# Mutations in an antibody Fv designed against YjdM

The target was the bacterial protein YjdM, possibly a single domain of it. The site was a surface of strands and loops where tyrosines lay beside acidic side chains.

Target sequence: MKPLPNCPKCNSEYTYEDGSILVCPECAHEWSLVAEAEQVEEEKVVKDANGSILKDGDAVTVIKDLKVKGSSSTLKIGTKVKSIRLVEGDHDIDCKIDGFGPMKLKSEFVKKA

Starting Fv: VH: QVQLQESGPGLVKPSETLSLTCTVSGFSVSSAQWHWVRQAPGKGLEWLGVIRKGGGTNYNTPFTSRLTISVDTSKNQFSLKLSSVTAADTAVYYCARSDKLAFDHWGQGTLVTVSS VL: EIVLTQSPDFQSVTPKEKVTITCRASQSINNFLHWYQQKPDQSPKLLIKHVSELESGIPSRFSGSGSGTDFTLTINSLEAEDAATYYCQQFYRLPITFGQGTKLEIK

A model of the two together, with the target as the first chain:
């Protein structure tokens, strides 16, 4: 059995399981074991802002206004991206957007269509 | 310096509610997790439940329908109510503080006898 | 529920001898295992926390060891005042559980 994670709020070691949640008695923070397992999986998987798994070829929708490098135009909330490619790096989505051309986005700023 | 003291009736009739209070001195009741533990005569220790900072509770499985633990911050106390008692609930009842997951302070214990 | 099984249930011991009490957990509890001493008609008293950390004011003849599922409390030269019942306890997962106790008596 793997050790319990430290408290994500105060880093205390003295956490315990209460059914499906973890409890930190030091700062009173409570969090889910399911969310902790999903966080470990995220190191291996790219997820959108809603936690949906993204794959090459997926369509996504931009969920906030994004400033575009080298352009006075802003990529507006609701913009649809027809097809993505997952890449390494801080901006983990390659795509082409009509009116803006090729660009990279962060998966945290999109949702799967 | 931290002291815990249980108080309440020592005799409770079957089917009635056992009610105990733990008075905390030298420490704020709002700053720790607080537990009730009991010990039937000649038997081992049995954890009943906990109240956390913020008021969340967890009760040991046999007691989930009968047990209530609560805090009164104005009196610096926490309390136990155990409904529908039987002779099997006769025990010494302890209140305790946990710190870093260990019970570092215990009350003196109070014997509660369930008898008609 | 995590079951803690102590051994032995009872031991009669001559003063100055070494005493070993074991506690086995039904699943790993890492180091979240604590030991308590209870003398007749008294409340439990914390001896050792987190397997091996001696609580302030507890004599150095008490020590703890182990990890995972197998834990040991050792008394290295028993004194008469050590006659008591000893409990292990876990706080890794609710519900909190105790071992059934080990009663030590002095011959």

All structures and outcomes here came from a structure prediction model, and none was tested experimentally. Binder residues are marked HC (heavy chain) or LC (light chain) and numbered sequentially along each chain; unmarked residues belong to the target. Each design was made from, and compared with, the best one so far, called the parent sequence.

In the starting complex, target Y16 was surrounded by HC Q33, HC L101, LC F91 and LC L94. CDR-H2 faced the acidic D18 and E30, while CDR-L3 made backbone hydrogen bonds with the strand at E17.

## Design 1: L to G at HC position 101

Changing L to G at HC position 101, in CDR-H3, reduced predicted binding. The leucine had rested against target Y14 and Y16, and without it the Fv could not be placed reliably. Glycine has no side chain to cover those rings and may also have loosened the loop.

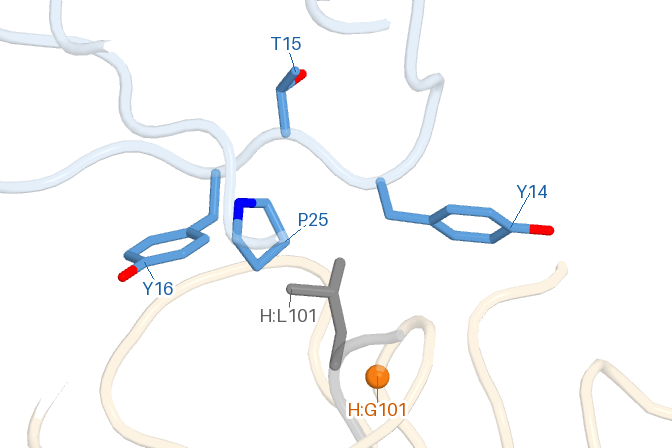
L to G at HC position 101, with the old side chain in gray, the new residue in orange and target Y14, T15, Y16 and P25 in blue. Here and below, any dashes link polar atoms that lie close in one sampled model; some don't hold up in repeat predictions, and the text doesn't count them.

## Design 2: R to F at HC position 52

Predicted binding was reduced by R to F at HC position 52, in CDR-H2. The arginine had formed salt bridges with D18 and E30 and lain against V23. The variant had no dependable pose, plausibly because phenylalanine offered the acids neither charge nor hydrogen bonds.

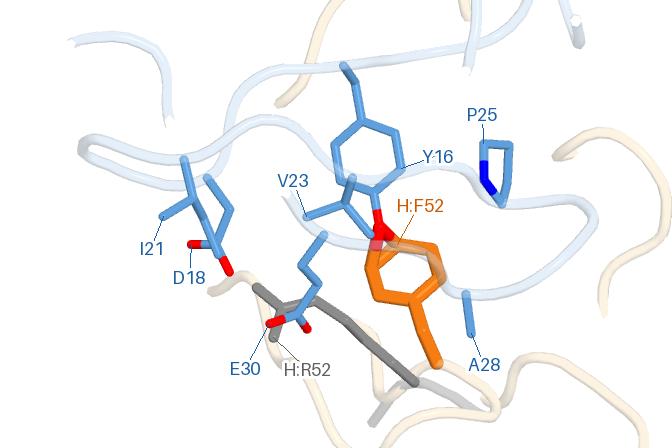
R to F at HC position 52, near target Y16, D18, V23 and E30.

## Design 3: L to Y at HC position 101

The mutation L to Y at HC position 101 reduced predicted binding and left the arrangement of the complex uncertain. Since both glycine and tyrosine fell short, the space beside Y14 and Y16 seemed to suit a medium-sized aliphatic side chain.

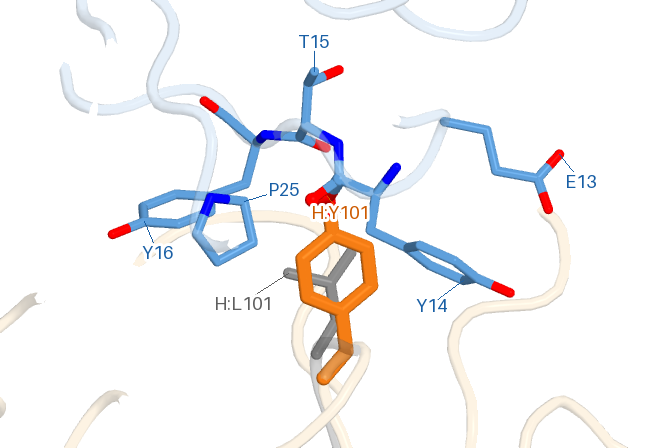
L to Y at HC position 101, beside target Y14, Y16 and P25.

## Design 4: F to W at LC position 32

With F to W at LC position 32, in CDR-L1, predicted binding was greatly improved. Phenylalanine had only grazed E13 and T15, whereas tryptophan lay against Y14 and hydrogen-bonded to the T15 backbone. Its larger ring probably reached this target loop better, and it carried an NH donor that phenylalanine lacked. Elsewhere, HC K53 lost contact with A28. This design became the parent sequence.

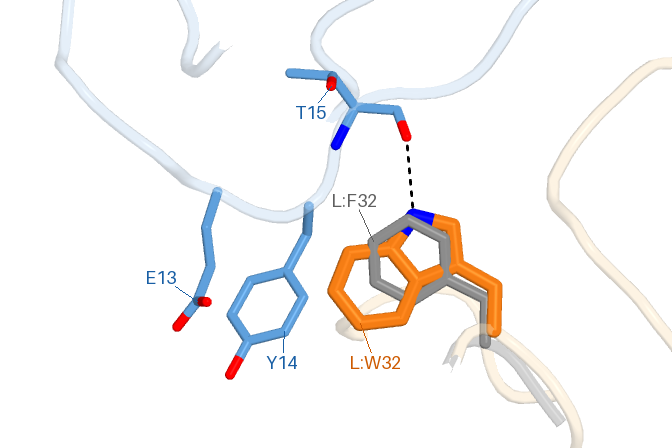
F to W at LC position 32, with target E13, Y14 and T15.

## Design 5: R to I at HC position 52

Mutating R to I at HC position 52 reduced predicted binding. In the parent sequence, arginine hydrogen-bonded to Y16 in addition to its salt bridges and V23 contact. Isoleucine merely brushed Y16 and E30, suggesting that a short hydrophobic group could not stand in for a long, positive one.

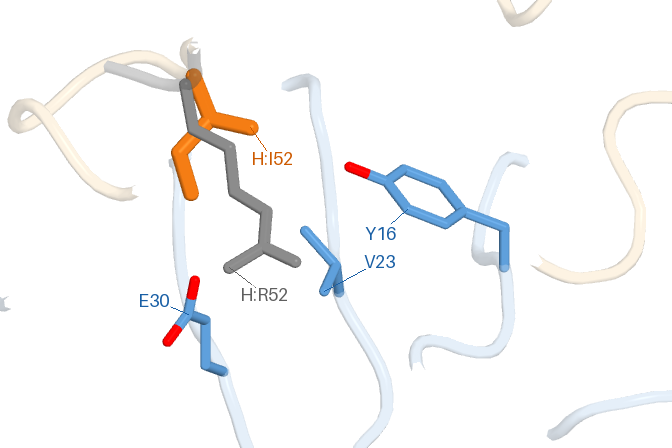
R to I at HC position 52 near target Y16, V23 and E30, with the old binder laid onto the new pose.

## Design 6: Q to N at HC 33, G to N at HC 54, W to F at LC 32

Together, Q to N at HC position 33, G to N at HC position 54 and W to F at LC position 32 sharply reduced predicted binding. No trustworthy pose emerged. HC Q33, in CDR-H1, had hydrogen-bonded to Y16 and touched P25, while HC G54 had no stable target contact. Undoing the tryptophan of design 4 probably contributed, but the share of each mutation was unknown.

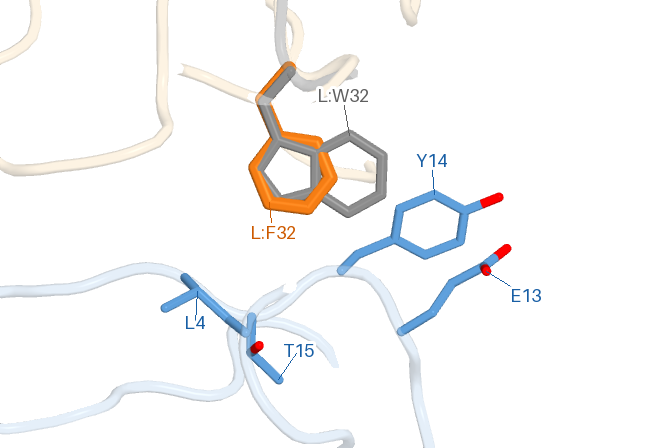
W to F at LC position 32, with target L4, E13, Y14 and T15.

## Design 7: F to L at LC position 91

After F to L at LC position 91, in CDR-L3, predicted binding was essentially unchanged. Leucine met Y16 as phenylalanine had, so a ring did not appear essential. LC W32 lost its hydrogen bond to T15, hinting that the tryptophan's benefit did not rest on that bond alone. The parent sequence was kept.

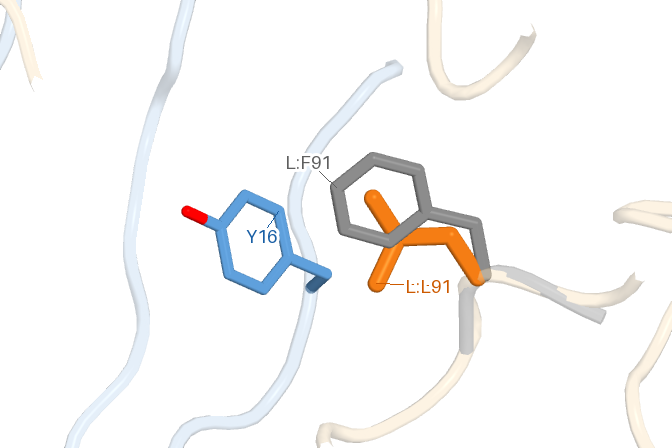
F to L at LC position 91, next to target Y16.

## Design 8: R to E at HC 52, N to P at HC 58, F to Y at LC 91

This design combined R to E at HC position 52, N to P at HC position 58 and F to Y at LC position 91, and predicted binding was greatly reduced. Without a reliable pose, the causes could only be inferred. Glutamate would have put negative charge beside D18 and E30, proline could not reproduce asparagine's hydrogen bond to D18, and tyrosine added a hydroxyl near Y16.

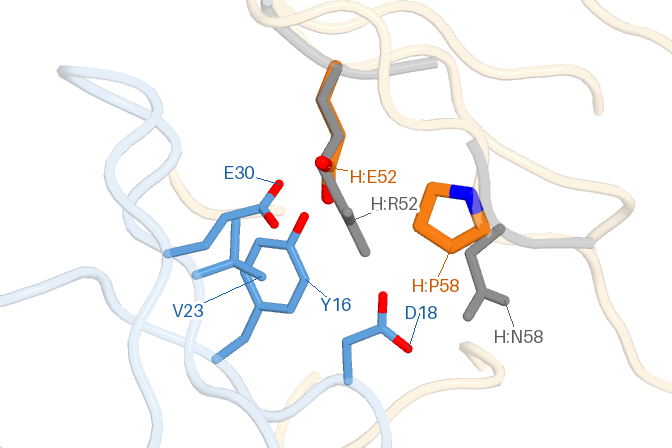
R to E at HC position 52 and N to P at HC position 58 near target D18 and E30, with the variant laid onto the earlier pose.

## Design 9: F to W at LC position 91

The single mutation F to W at LC position 91 strongly reduced predicted binding. Phenylalanine had sat against Y16, but the model found no convincing placement with tryptophan. Given that leucine was tolerated, the larger ring system probably overfilled the space.

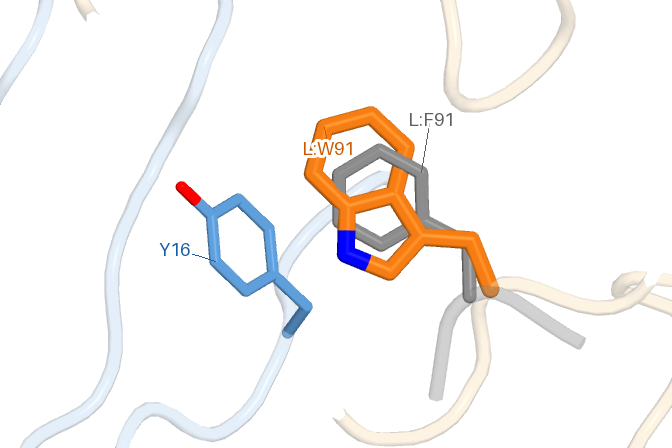
F to W at LC position 91, with target Y16.

## Design 10: G to S at HC 56, F to M at LC 91, Y to V at LC 92

Combining G to S at HC position 56, F to M at LC position 91 and Y to V at LC position 92 improved predicted binding. Serine gave CDR-H2 a hydrogen bond to E30 where glycine had made no lasting contact. Methionine still touched Y16, and valine gave up tyrosine's contact with L4 but kept the backbone bond to E17. HC K53 regained A28, while LC W32 lost its bond to T15.

The serine's bond was a plausible source of the gain, although it was never tested alone. All three mutations passed into the new parent sequence.

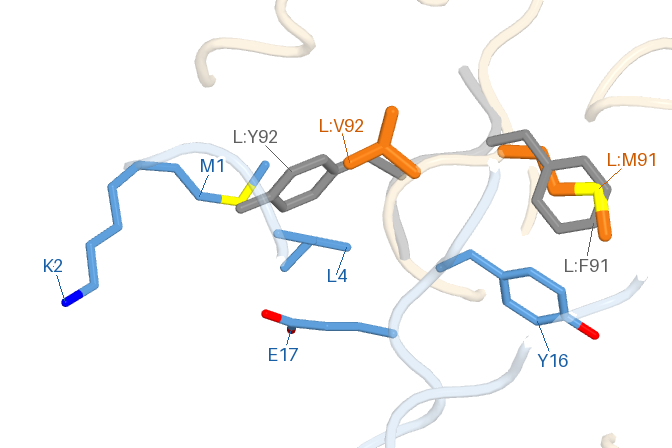
Y to V at LC position 92 and F to M at LC position 91, with target M1, L4, Y16 and E17.

## Design 11: Q to W at HC 33, L to W at HC 101, W to K at LC 32

When Q to W at HC position 33 and L to W at HC position 101 were joined by W to K at LC position 32, predicted binding was severely reduced. The pose became uncertain. Two tryptophans may have crowded Y16, where glutamine and leucine had fitted, and lysine removed the ring that had covered E13 and Y14.

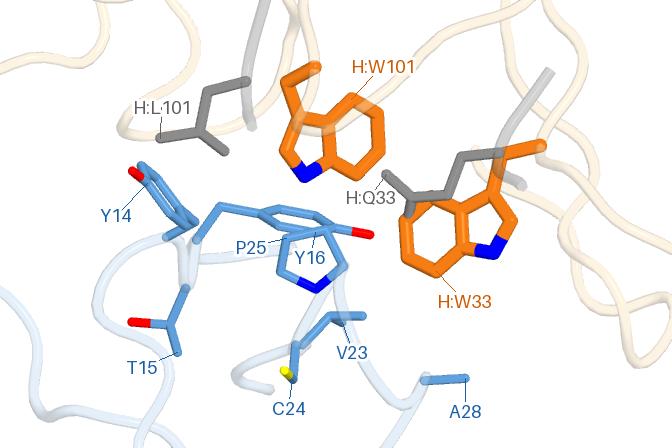
Q to W at HC position 33 and L to W at HC position 101, around target Y14, Y16 and P25.

## Design 12: Q to N at HC 33, V to N at LC 92, L to Y at LC 94

The mutations Q to N at HC position 33, V to N at LC position 92 and L to Y at LC position 94 greatly reduced predicted binding, leaving no well-defined complex. Both LC positions had made backbone bonds with E17, and LC L94 had also leaned on Y16 and D18. A bulky tyrosine might have disturbed that pairing, or the shorter HC N33 might have failed to reach Y16.

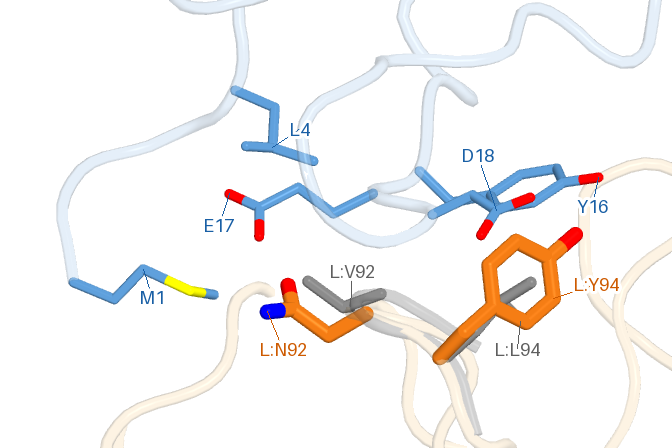
L to Y at LC position 94 and V to N at LC position 92 near target Y16, E17 and D18, with the variant laid onto the earlier pose.

## Design 13: L to V at LC position 94

Changing L to V at LC position 94 left predicted binding about the same. Valine preserved the contacts with Y16 and D18 and the backbone bond to E17. HC L101 reached P25, and LC S28 and LC W32 gained hydrogen bonds to the backbones of M1 and T15, respectively. These additions brought no clear benefit, and the mutation was not carried forward.

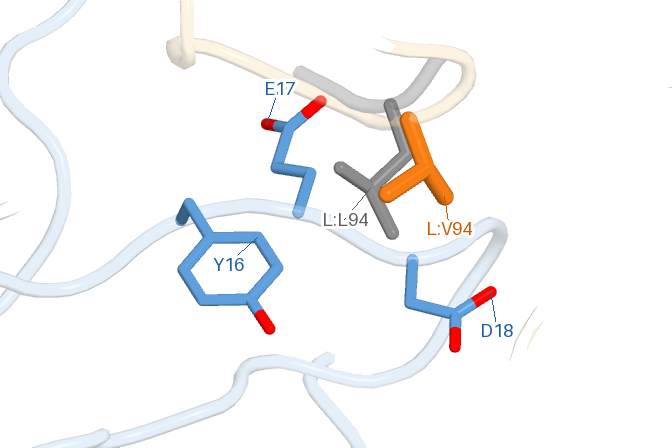
L to V at LC position 94, with target Y16, E17 and D18.

## Design 14: L to I at LC position 94

With L to I at LC position 94, predicted binding was reduced. Isoleucine met Y16, E17 and D18 just as leucine had, so the contacts did not explain the result. Nor did branching near the backbone alone, since the tolerated valine shared that feature.

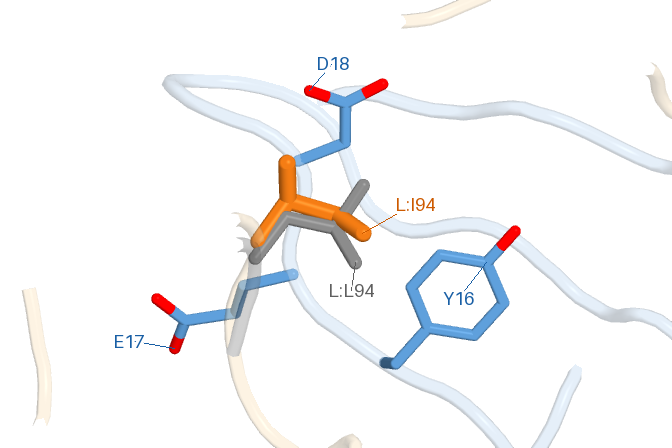
L to I at LC position 94, beside target Y16, E17 and D18.

## Design 15: M to F at LC 91, V to P at LC 92, L to I at LC 94

Three LC mutations, M to F at position 91, V to P at position 92 and L to I at position 94, sharply reduced predicted binding. Each position kept its contacts and LC S28 gained one with M1, but HC R52 lost its salt bridge to E30. Isoleucine had already been unfavorable alone, and proline may have further constrained the loop.

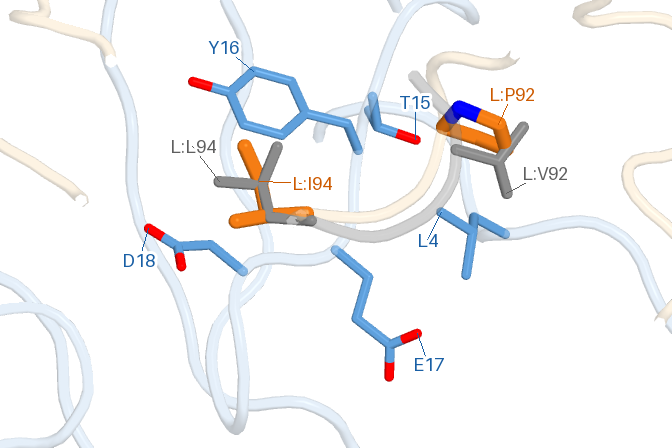
L to I at LC position 94 and V to P at LC position 92 near target Y16, E17 and D18, with the old binder laid onto the new pose.

## Design 16: M to F at LC position 91

On its own, M to F at LC position 91 improved predicted binding. Both residues touched Y16, but the rigid ring may have fitted better than flexible methionine. HC L101 gained P25, LC S28 touched M1 and hydrogen-bonded to its backbone, and HC K53 lost A28. The result suggested that design 10 had gained despite its methionine. This design became the parent sequence.

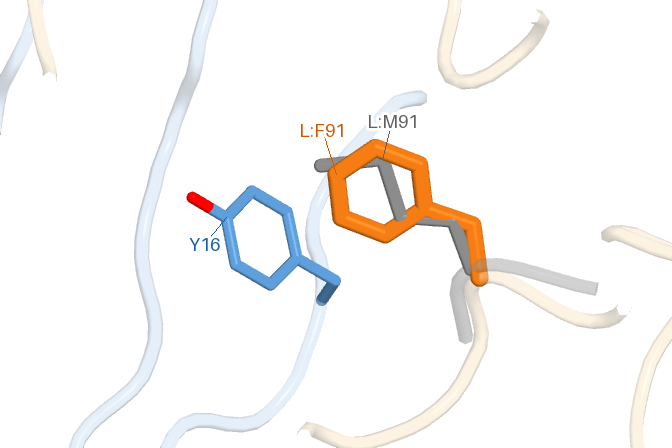
M to F at LC position 91, next to target Y16.

## The resulting Fv and what the predictions favor

Design 16 was the best overall: VH: QVQLQESGPGLVKPSETLSLTCTVSGFSVSSAQWHWVRQAPGKGLEWLGVIRKGGSTNYNTPFTSRLTISVDTSKNQFSLKLSSVTAADTAVYYCARSDKLAFDHWGQGTLVTVSS VL: EIVLTQSPDFQSVTPKEKVTITCRASQSINNWLHWYQQKPDQSPKLLIKHVSELESGIPSRFSGSGSGTDFTLTINSLEAEDAATYYCQQFVRLPITFGQGTKLEIK

It differed from the start by G to S at HC position 56, F to W at LC position 32 and Y to V at LC position 92. Predicted binding was greatly improved over the start, and the interface was modelled with moderate confidence.

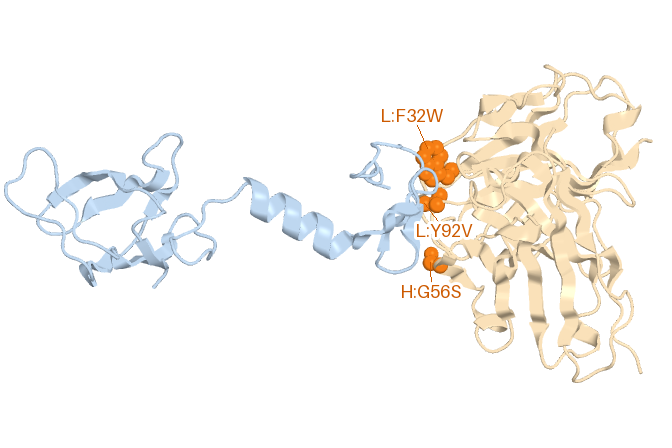
The final complex, with the target in pale blue, the binder in pale orange and side chains that differ from the start as orange spheres.

Around target Y14 and Y16, the predictions favored hydrophobic side chains of carefully matched size: tryptophan at LC 32, leucine at HC 101, phenylalanine or leucine at LC 91, and leucine or valine at LC 94. Glutamine at HC 33 supplied a hydrogen bond to Y16, though it was never varied alone.

Opposite the acidic D18 and E30, they favored arginine at HC 52, accompanied in the best design by polar HC S56 and HC N58. Target E17 was held by the backbones of LC 92 and LC 94 and by a salt bridge from LC R93.

The predictions argued against hydrophobic replacements at HC 52, glycine or tyrosine at HC 101, tryptophan or methionine at LC 91, and isoleucine at LC 94. An acid at HC 52, prolines at contact positions and further bulky rings around Y16 also looked best avoided, although that evidence came only from combined mutations.